The starting design is a 122-residue nanobody directed at a YlxR domain-containing protein from Campylobacterales.

Target sequence: MHKKTSNPTRMCINCKKRDFQKNLLRFQCSDKNVVQYSHNNGRSFYLCPECIKADHKKLLKTLSRQCKREIKLTDLEKIVYG

Starting nanobody: EVQLQASGGGFVQPGGSLRLSCAASGATSDALYPGWFRQAPGKEREFVSAISGASKPVHYYADSVKGRFTISRDNSKNTVYLQMNSLRAEDTATYYCAWNLFIGNGRMKTYWGQGTQVTVSS

Modelled complex:
């Protein structure tokens, strides 16, 4: 069985660009809310820092589809600031 | 490591203006979403405004401050400003700046300043 590479790549679900996993932000859906990834959950997704910093109209639609709930700007503020 | 210094608060009459500054120092580069929150005594902390770290920044405001407050940043000084105009008594609060950084391994971390007091009263 082959070992995985030490430098995996992943895709930002918003812009679809690929980057090394270490350069992407990692999140998960927890009870339909977007939260930072924790190690005890295997369902995660990635966003590049540029998508987090850009105009959020597209990002909110992407997150809403991902977590199957309307994600509003106020939800995003909680995600970013905790 | 990141340290935030918020300043510019004070006492002002209704209708007046104040400009808050939040300067970041330490091992920081570019924040994802520096912003401002406020907390009045006996109330929960609430969001006020944020500005994205993008080269073409996006500006965000709570509905209660839209049209009266303006957020801006000076990347050369690692500083974010909040221009507060047409101040009202309900704007009285301690204002806290927040600085969030990508810290690698999929994570971001938010740092908070100590706060600066804004008091709006006759």
């Amino acid at each position: 069985m082959h070992k995985k590479t030490s430098n995996p790549t992943r895709m930002c679900i918003n812009c679809k660009k690929r980057d090394f996993q270490k350069n992407l932000l990692r999140f998960q859906c927890s009870d339909k809310n977007v939260v930072q990834y924790s190690h005890n959950n295997g369902r995660s997704f990635y966003l590049c820092p540029e998508c987090i910093k850009a105009d959020h109209k597209k990002l909110l639609k992407t997150l809403s589809r991902q977590c199957k709930r309307e994600i509003k700007l106020t939800d995003l503020e909680k995600i970013v600031y905790g | 490591e990141v340290q935030l210094q918020a300043s510019g608060g004070g006492f002002v009459q209704p209708g007046g203006s104040l400009r808050l500054s939040c300067a970041a120092s330490g091992a920081t580069s570019d924040a994802l979403y520096p912003g401002w929150f406020r907390q009045a005594p006996g109330k929960e902390r609430e969001f006020v405004s944020a500005i994205s770290g993008a080269s073409k920044p996006v500006h965000y405001y709570a509905d209660s401050v839209k049209g009266r407050f303006t957020i801006s940043r000076d990347n050369s000084k690692n500083t974010v400003y909040l221009q507060m105009n047409s101040l009202r008594a309900e704007d009285t609060a301690t204002y806290y700046c927040a600085w969030n950084l990508f810290i690698g391994n999929g994570r971001m971390k938010t740092y908070w300043g100590q706060g600066t007091q804004v008091t709006v009263s006759s």

All structures and binding effects described here are computed predictions, not experimental findings. Numbering runs sequentially along each chain rather than by an antibody scheme, and residues belong to the nanobody unless labelled as the target's.

In CDR1, L32 rests against target P49 and K53, while Y33 meets target I52, H56 and V80. In CDR2, S52 hydrogen-bonds to the backbone of target K53. CDR3 sets F102 and M108 against target L25 and its neighbours. Framework F37 and CDR3 A98 both contact target Y81.

## Design 1: P34S

Predicted binding strength for the P34S variant is higher than for the starting design. Both proline and serine at this CDR1 position only graze target Y81. Elsewhere, L32 gains contact with target L25, V58 with target A54 and N100 with target V80, although Y33 loses a backbone hydrogen bond to target Y81. Removing the rigid proline may let the loops settle differently. This variant becomes the parent sequence.

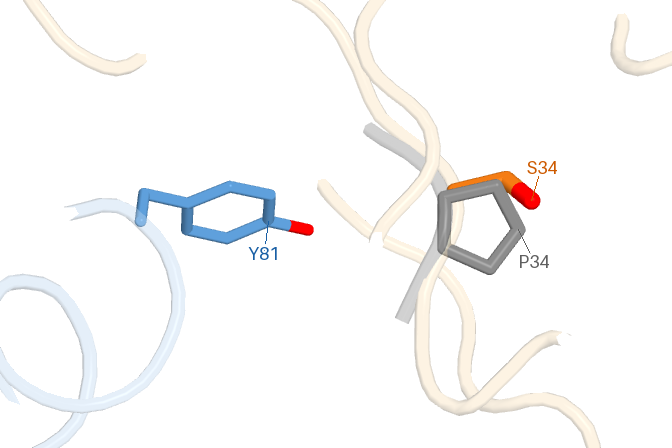
P34S beside target Y81, with the old side chain gray, the new one orange and the target blue. Here and below, any dashes link polar atoms that lie close in one sampled model; only those that persist from model to model count as bonds in the text.

## Design 2: S52R and R107H

When S52R and R107H enter the parent sequence, modelled binding declines sharply. R52 reaches target K53 and H56 but lacks serine's hydrogen bond, and its positive charge may sit poorly beside the lysine. In CDR3, H107 loses arginine's hydrogen bond to the backbone of target Y37. Either substitution could be responsible, and neither is kept.

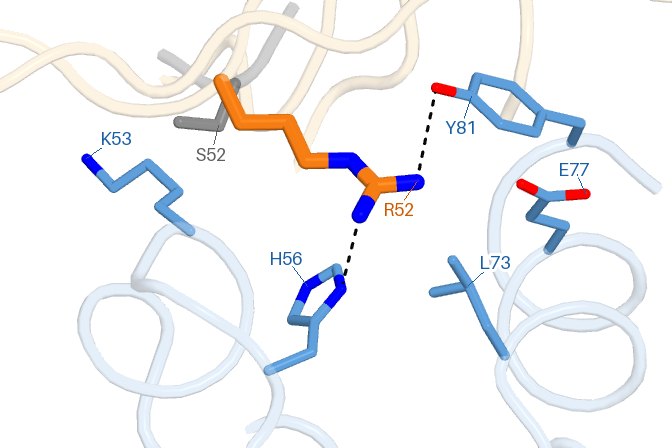
S52R with target K53 and H56.

## Design 3: N105H

The N105H substitution is predicted to be roughly affinity-neutral. In CDR3, N105 makes a backbone-to-backbone hydrogen bond with target K22, whereas histidine merely brushes that residue. The bond apparently contributes little, and the parent sequence stands.

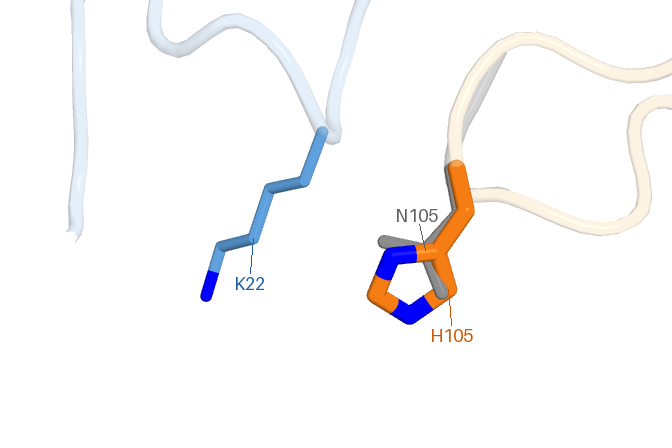
N105H beside target K22.

## Design 4: L32W and A98M

Here L32W and A98M are examined. Predicted binding is greatly diminished. In the parent sequence, L32 nestles among target L25, P49, I52 and K53, and A98 adjoins target Y81. Larger side chains could crowd either site, but the variant cannot be placed reliably on the target, so this is conjecture. Both are discarded.

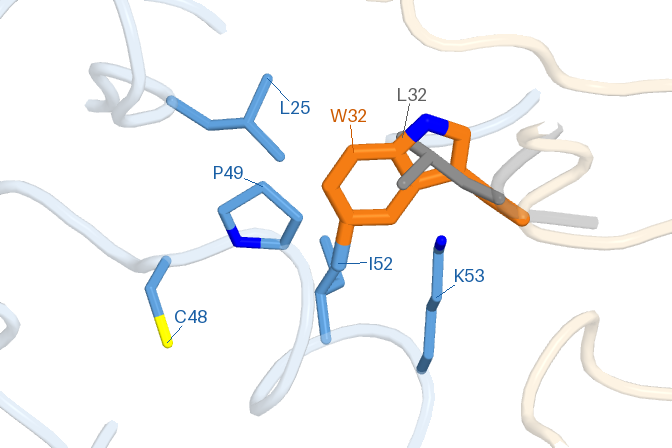
L32W among target L25, P49, I52 and K53.

## Design 5: S34L

Computed binding for S34L seems level with the parent sequence. Leucine, like serine, hardly meets target Y81. G35 gains a backbone hydrogen bond to that tyrosine, while T110 loses its bond to target V80. Since two unlike residues serve similarly, the earlier gain probably reflects removing proline. S34 stays.

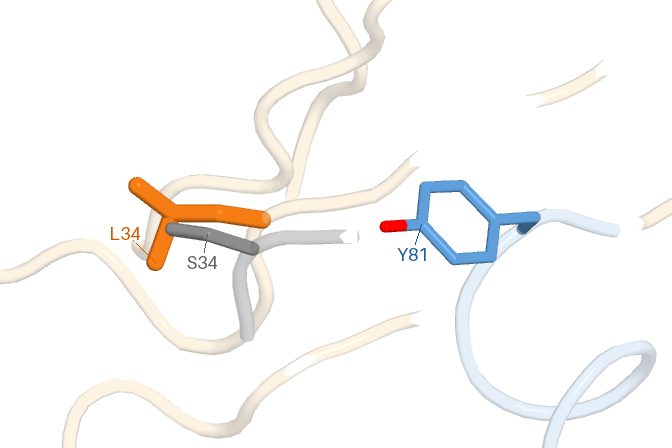
S34L beside target Y81.

## Design 6: F102L and R107L

With F102L and R107L introduced into CDR3, predicted binding declines. L102 keeps target L25 and P49 but loses target N23 and L24, which the broader ring reaches. L107 cannot make arginine's hydrogen bond to target Y37, and G106 loses its backbone bond to target R26. These losses plausibly loosen the loop together, and the pair is dropped.

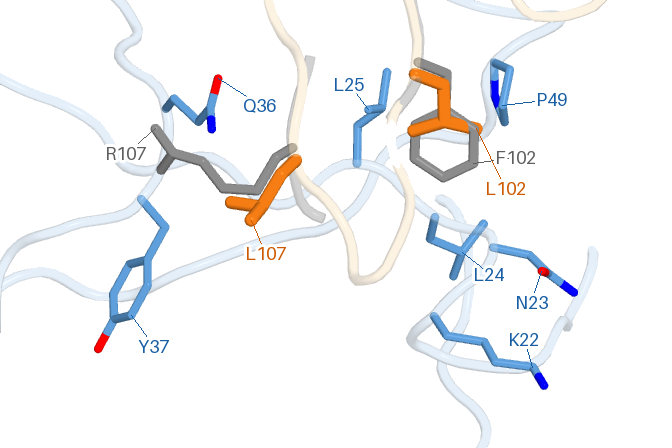
F102L and R107L with target N23, L24, L25, Y37 and P49.

## Design 7: L32D and G104W

The combination of L32D and G104W is predicted to be strongly affinity-reducing. No dependable bound arrangement emerges. Aspartate would bring charge into leucine's largely nonpolar site, while tryptophan replaces a flexible CDR3 glycine near target K22. Either might interfere, and neither is retained.

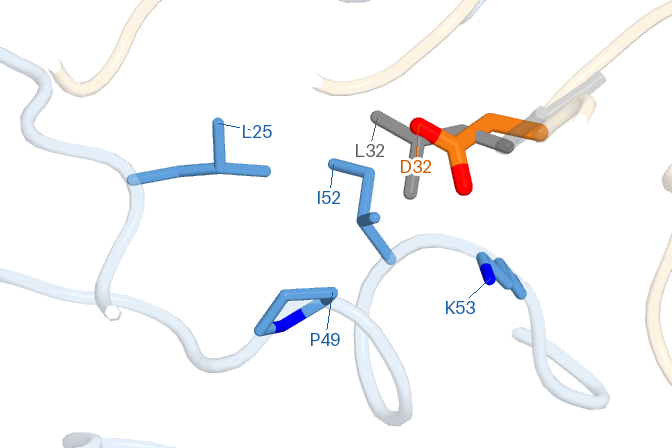
L32D among target L25, P49, I52 and K53.

## Design 8: G106E and M108L

Here CDR3 receives G106E and M108L. Modelled binding is essentially unaffected. E106 preserves glycine's backbone bonds to target L24 and R26, adding a salt bridge to target R26 and a hydrogen bond to target Q21. The shorter L108 loses methionine's reach to target I79 and V80. Gains and losses may cancel, and the parent sequence is unchanged.

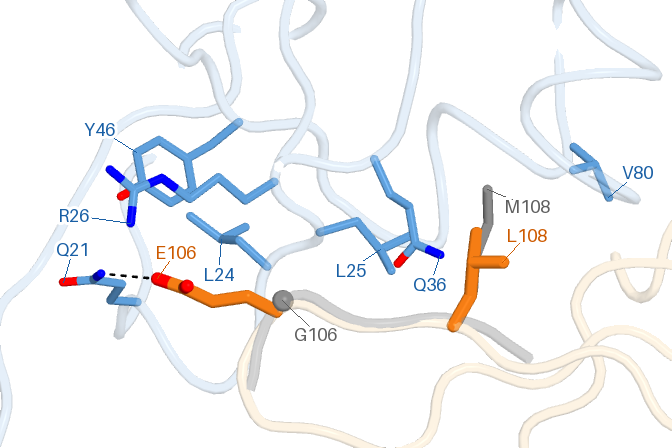
G106E and M108L with target Q21, L25, R26 and V80.

## Design 9: S52G and G106R

Predicted binding strength with S52G and G106R is far lower than for the parent sequence. Glycine removes serine's hydrogen bond to target K53. R106 spreads over target Q21 and Y46, but loses the backbone bond to target L24 and brings like charge near target R26. Both changes are plausible liabilities, and both are set aside.

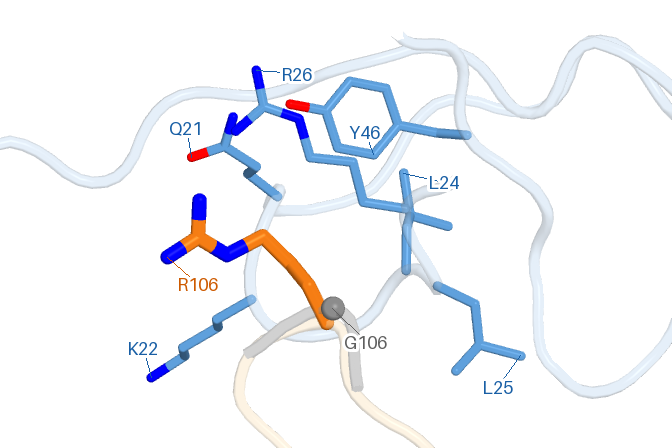
G106R with target Q21, L24, R26 and Y46.

## Design 10: A54S and N105G

When A54S and N105G are introduced, computed binding holds steady. In CDR2, serine makes less contact than alanine with target K53, while G105 lets go of the backbone of target K22. This again suggests that position 105 is tolerant. The parent sequence remains.

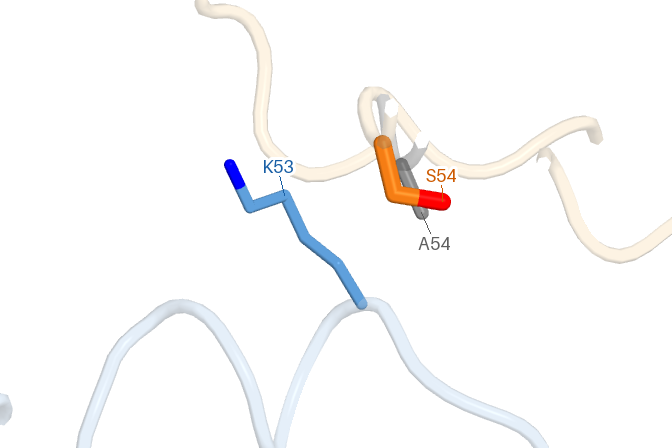
A54S beside target K53.

## Design 11: S52E and N105Y

S52E with N105Y is classed as strongly affinity-reducing in the prediction. Glutamate lies against target K53 but forms neither a salt bridge nor serine's hydrogen bond, and A54 loses contact with the same lysine. Y105 keeps the backbone bond to target K22. Given the earlier tolerance at 105, S52E is the likelier cause, though it is not isolated. Neither is kept.

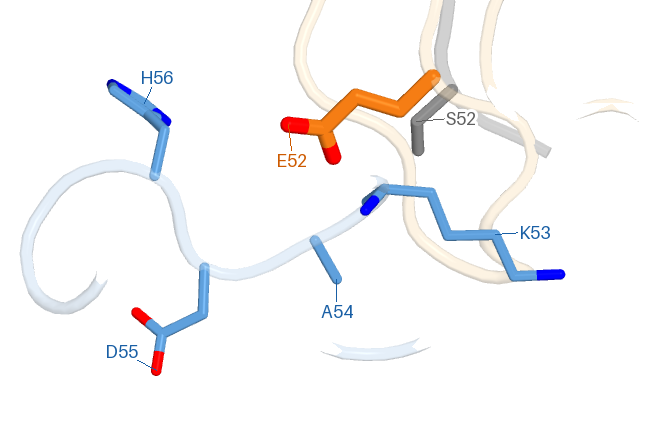
S52E with target K53, A54, D55 and H56.

## Design 12: N100D and G106W

Here N100D and G106W are examined in CDR3. Expected binding is much diminished, and the variant's placement is uncertain. N100 hydrogen-bonds to the backbone of target V80, probably as a donor, a role aspartate cannot fill. Tryptophan might also disturb glycine's backbone pairing with target L24 and R26. The pair is rejected.

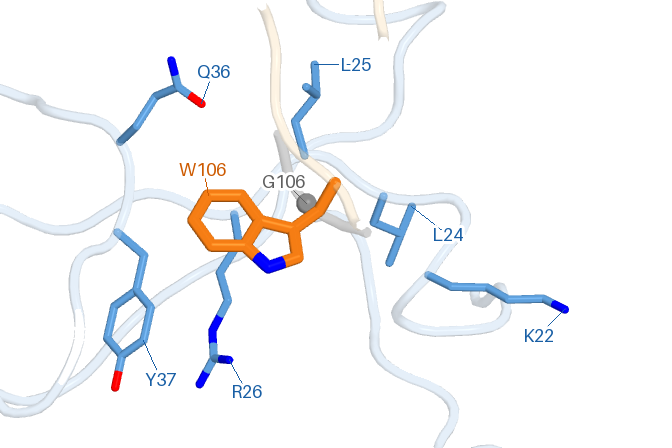
G106W laid onto the parent's pose, near target L24, L25 and R26.

## Design 13: L32Y

Modelled binding for L32Y is far weaker than for the parent sequence. Tyrosine meets the same target residues as leucine, but F102 loses target L24 and P49, and M108 loses target V80. The larger, more polar ring may displace CDR3, outweighing new backbone bonds from S34 and G35 to target Y81. L32 stays.

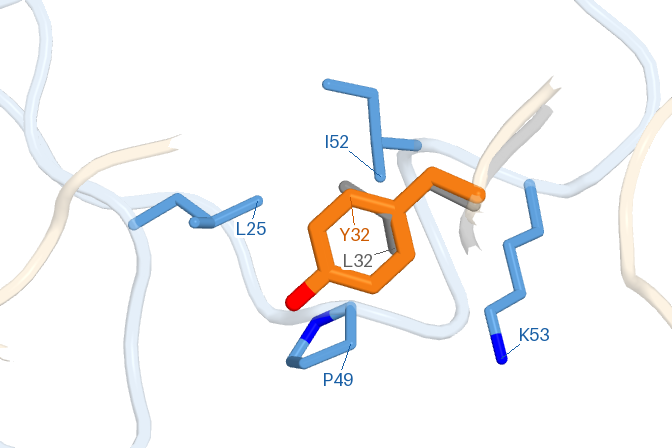
L32Y among target L25, P49, I52 and K53.

## Design 14: L32R and F102I

When L32R and F102I are introduced, predicted binding falls steeply, leaving no trustworthy structure to inspect. In the parent sequence, both positions contact target L25 and P49. Adding charge and removing an aromatic ring could spoil this shared hydrophobic patch. Neither substitution goes forward.

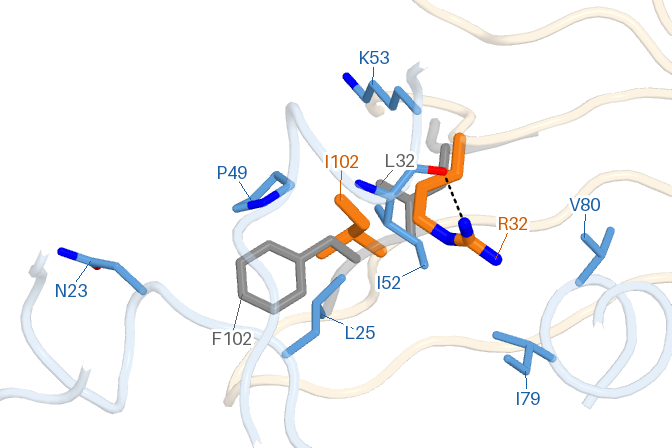
L32R and F102I with target N23, L25, P49, I52 and K53.

## Design 15: G53A and V58P

The CDR2 pair G53A and V58P is predicted to be affinity-enhancing. Position 53 still only skims target K53, and proline makes lighter contact than valine does with target A54 and D55. Framework Y60 gains target L76, but other contacts disappear, so contacts do not explain the result. Both substitutions restrict the backbone and may stiffen the loop favorably. The variant becomes the parent sequence.

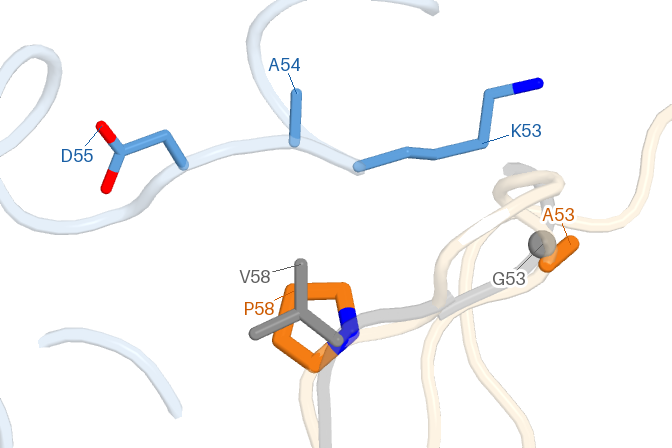
G53A and V58P with target K53, A54 and D55.

## Design 16: S29F and A50T

Here S29F and A50T are examined. Computed binding is enhanced. In CDR2, alanine scarcely reaches target Y81, whereas threonine presses against it and adds a hydrogen bond. The S34 backbone also bonds to that tyrosine. Position 29 in CDR1 has no lasting target contact before or after, so A50T is the likelier contributor, though untested alone. Both join the parent sequence.

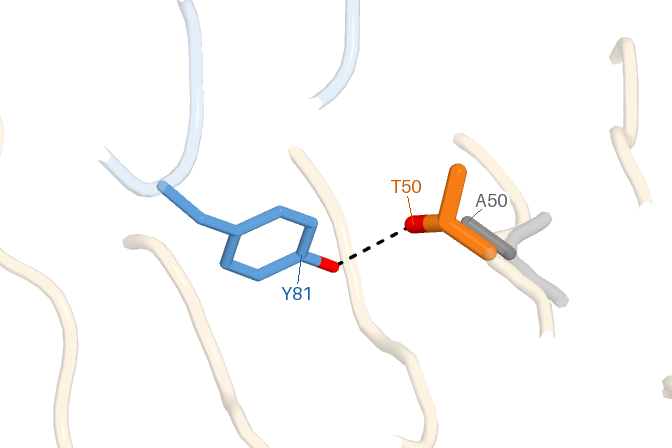
A50T beside target Y81.

## Design 17: Y33S

Predicted binding strength for Y33S is lower than for the parent sequence. This CDR1 tyrosine covers target I52, K53, H56 and V80, hydrogen-bonding to target H56 and the target I52 backbone. Serine exchanges all this for a bond to target Y81, while T50 loses its own. The small side chain apparently cannot replace the ring, so Y33 stays.

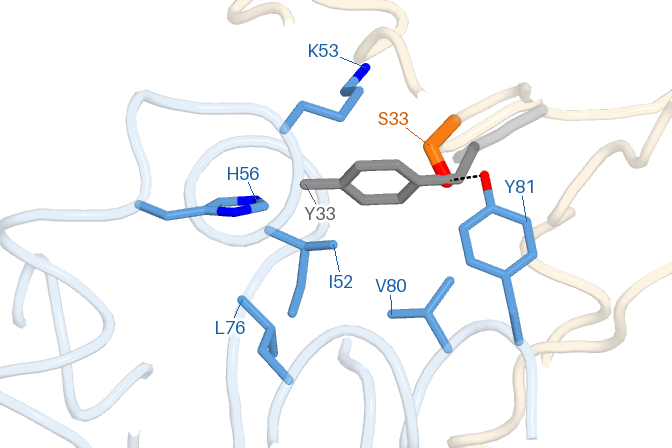
Y33S with target I52, K53, H56, V80 and Y81.

## What the target wants

The best design carries S29F, P34S, A50T, G53A and V58P. It has a confidently modelled interface and is predicted to bind far better than the start.

Final sequence: EVQLQASGGGFVQPGGSLRLSCAASGATFDALYSGWFRQAPGKEREFVSTISAASKPPHYYADSVKGRFTISRDNSKNTVYLQMNSLRAEDTATYYCAWNLFIGNGRMKTYWGQGTQVTVSS

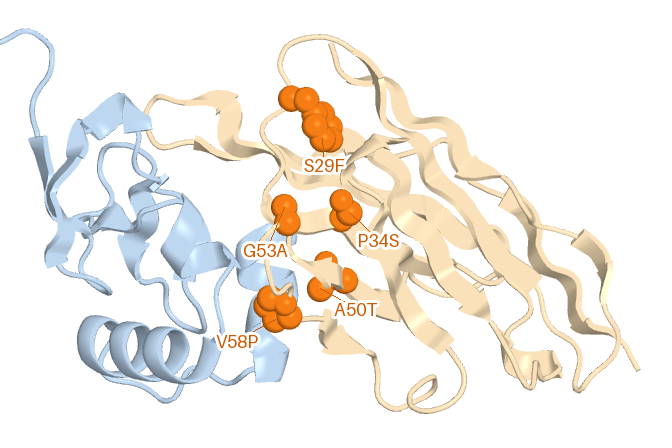
The final complex, with the target pale blue, the nanobody pale orange and the substituted side chains as orange spheres.

The predictions favor a hydrophobic centre: leucine at 32 and phenylalanine at 102 over target L25 and P49, tyrosine at 33 against target I52 and H56, and a nonpolar side chain at 108. Around it, they favor compact hydrogen-bonding residues, with S52 and N100 addressing the target backbone and T50 joining F37 and A98 around target Y81. CDR3 pairs with the target backbone through position 106. Proline is disfavored at 34 but favored at 58 in combination with A53, while position 105 appears permissive.

The predictions argue against aromatic or charged residues at 32, shrinking Y33 or F102, and replacing S52. Arginine or tryptophan at 106 and aspartate at 100 are also suspect. Among these unfavorable substitutions, only L32Y and Y33S are tested alone, so the other cautions are inferences from pairs.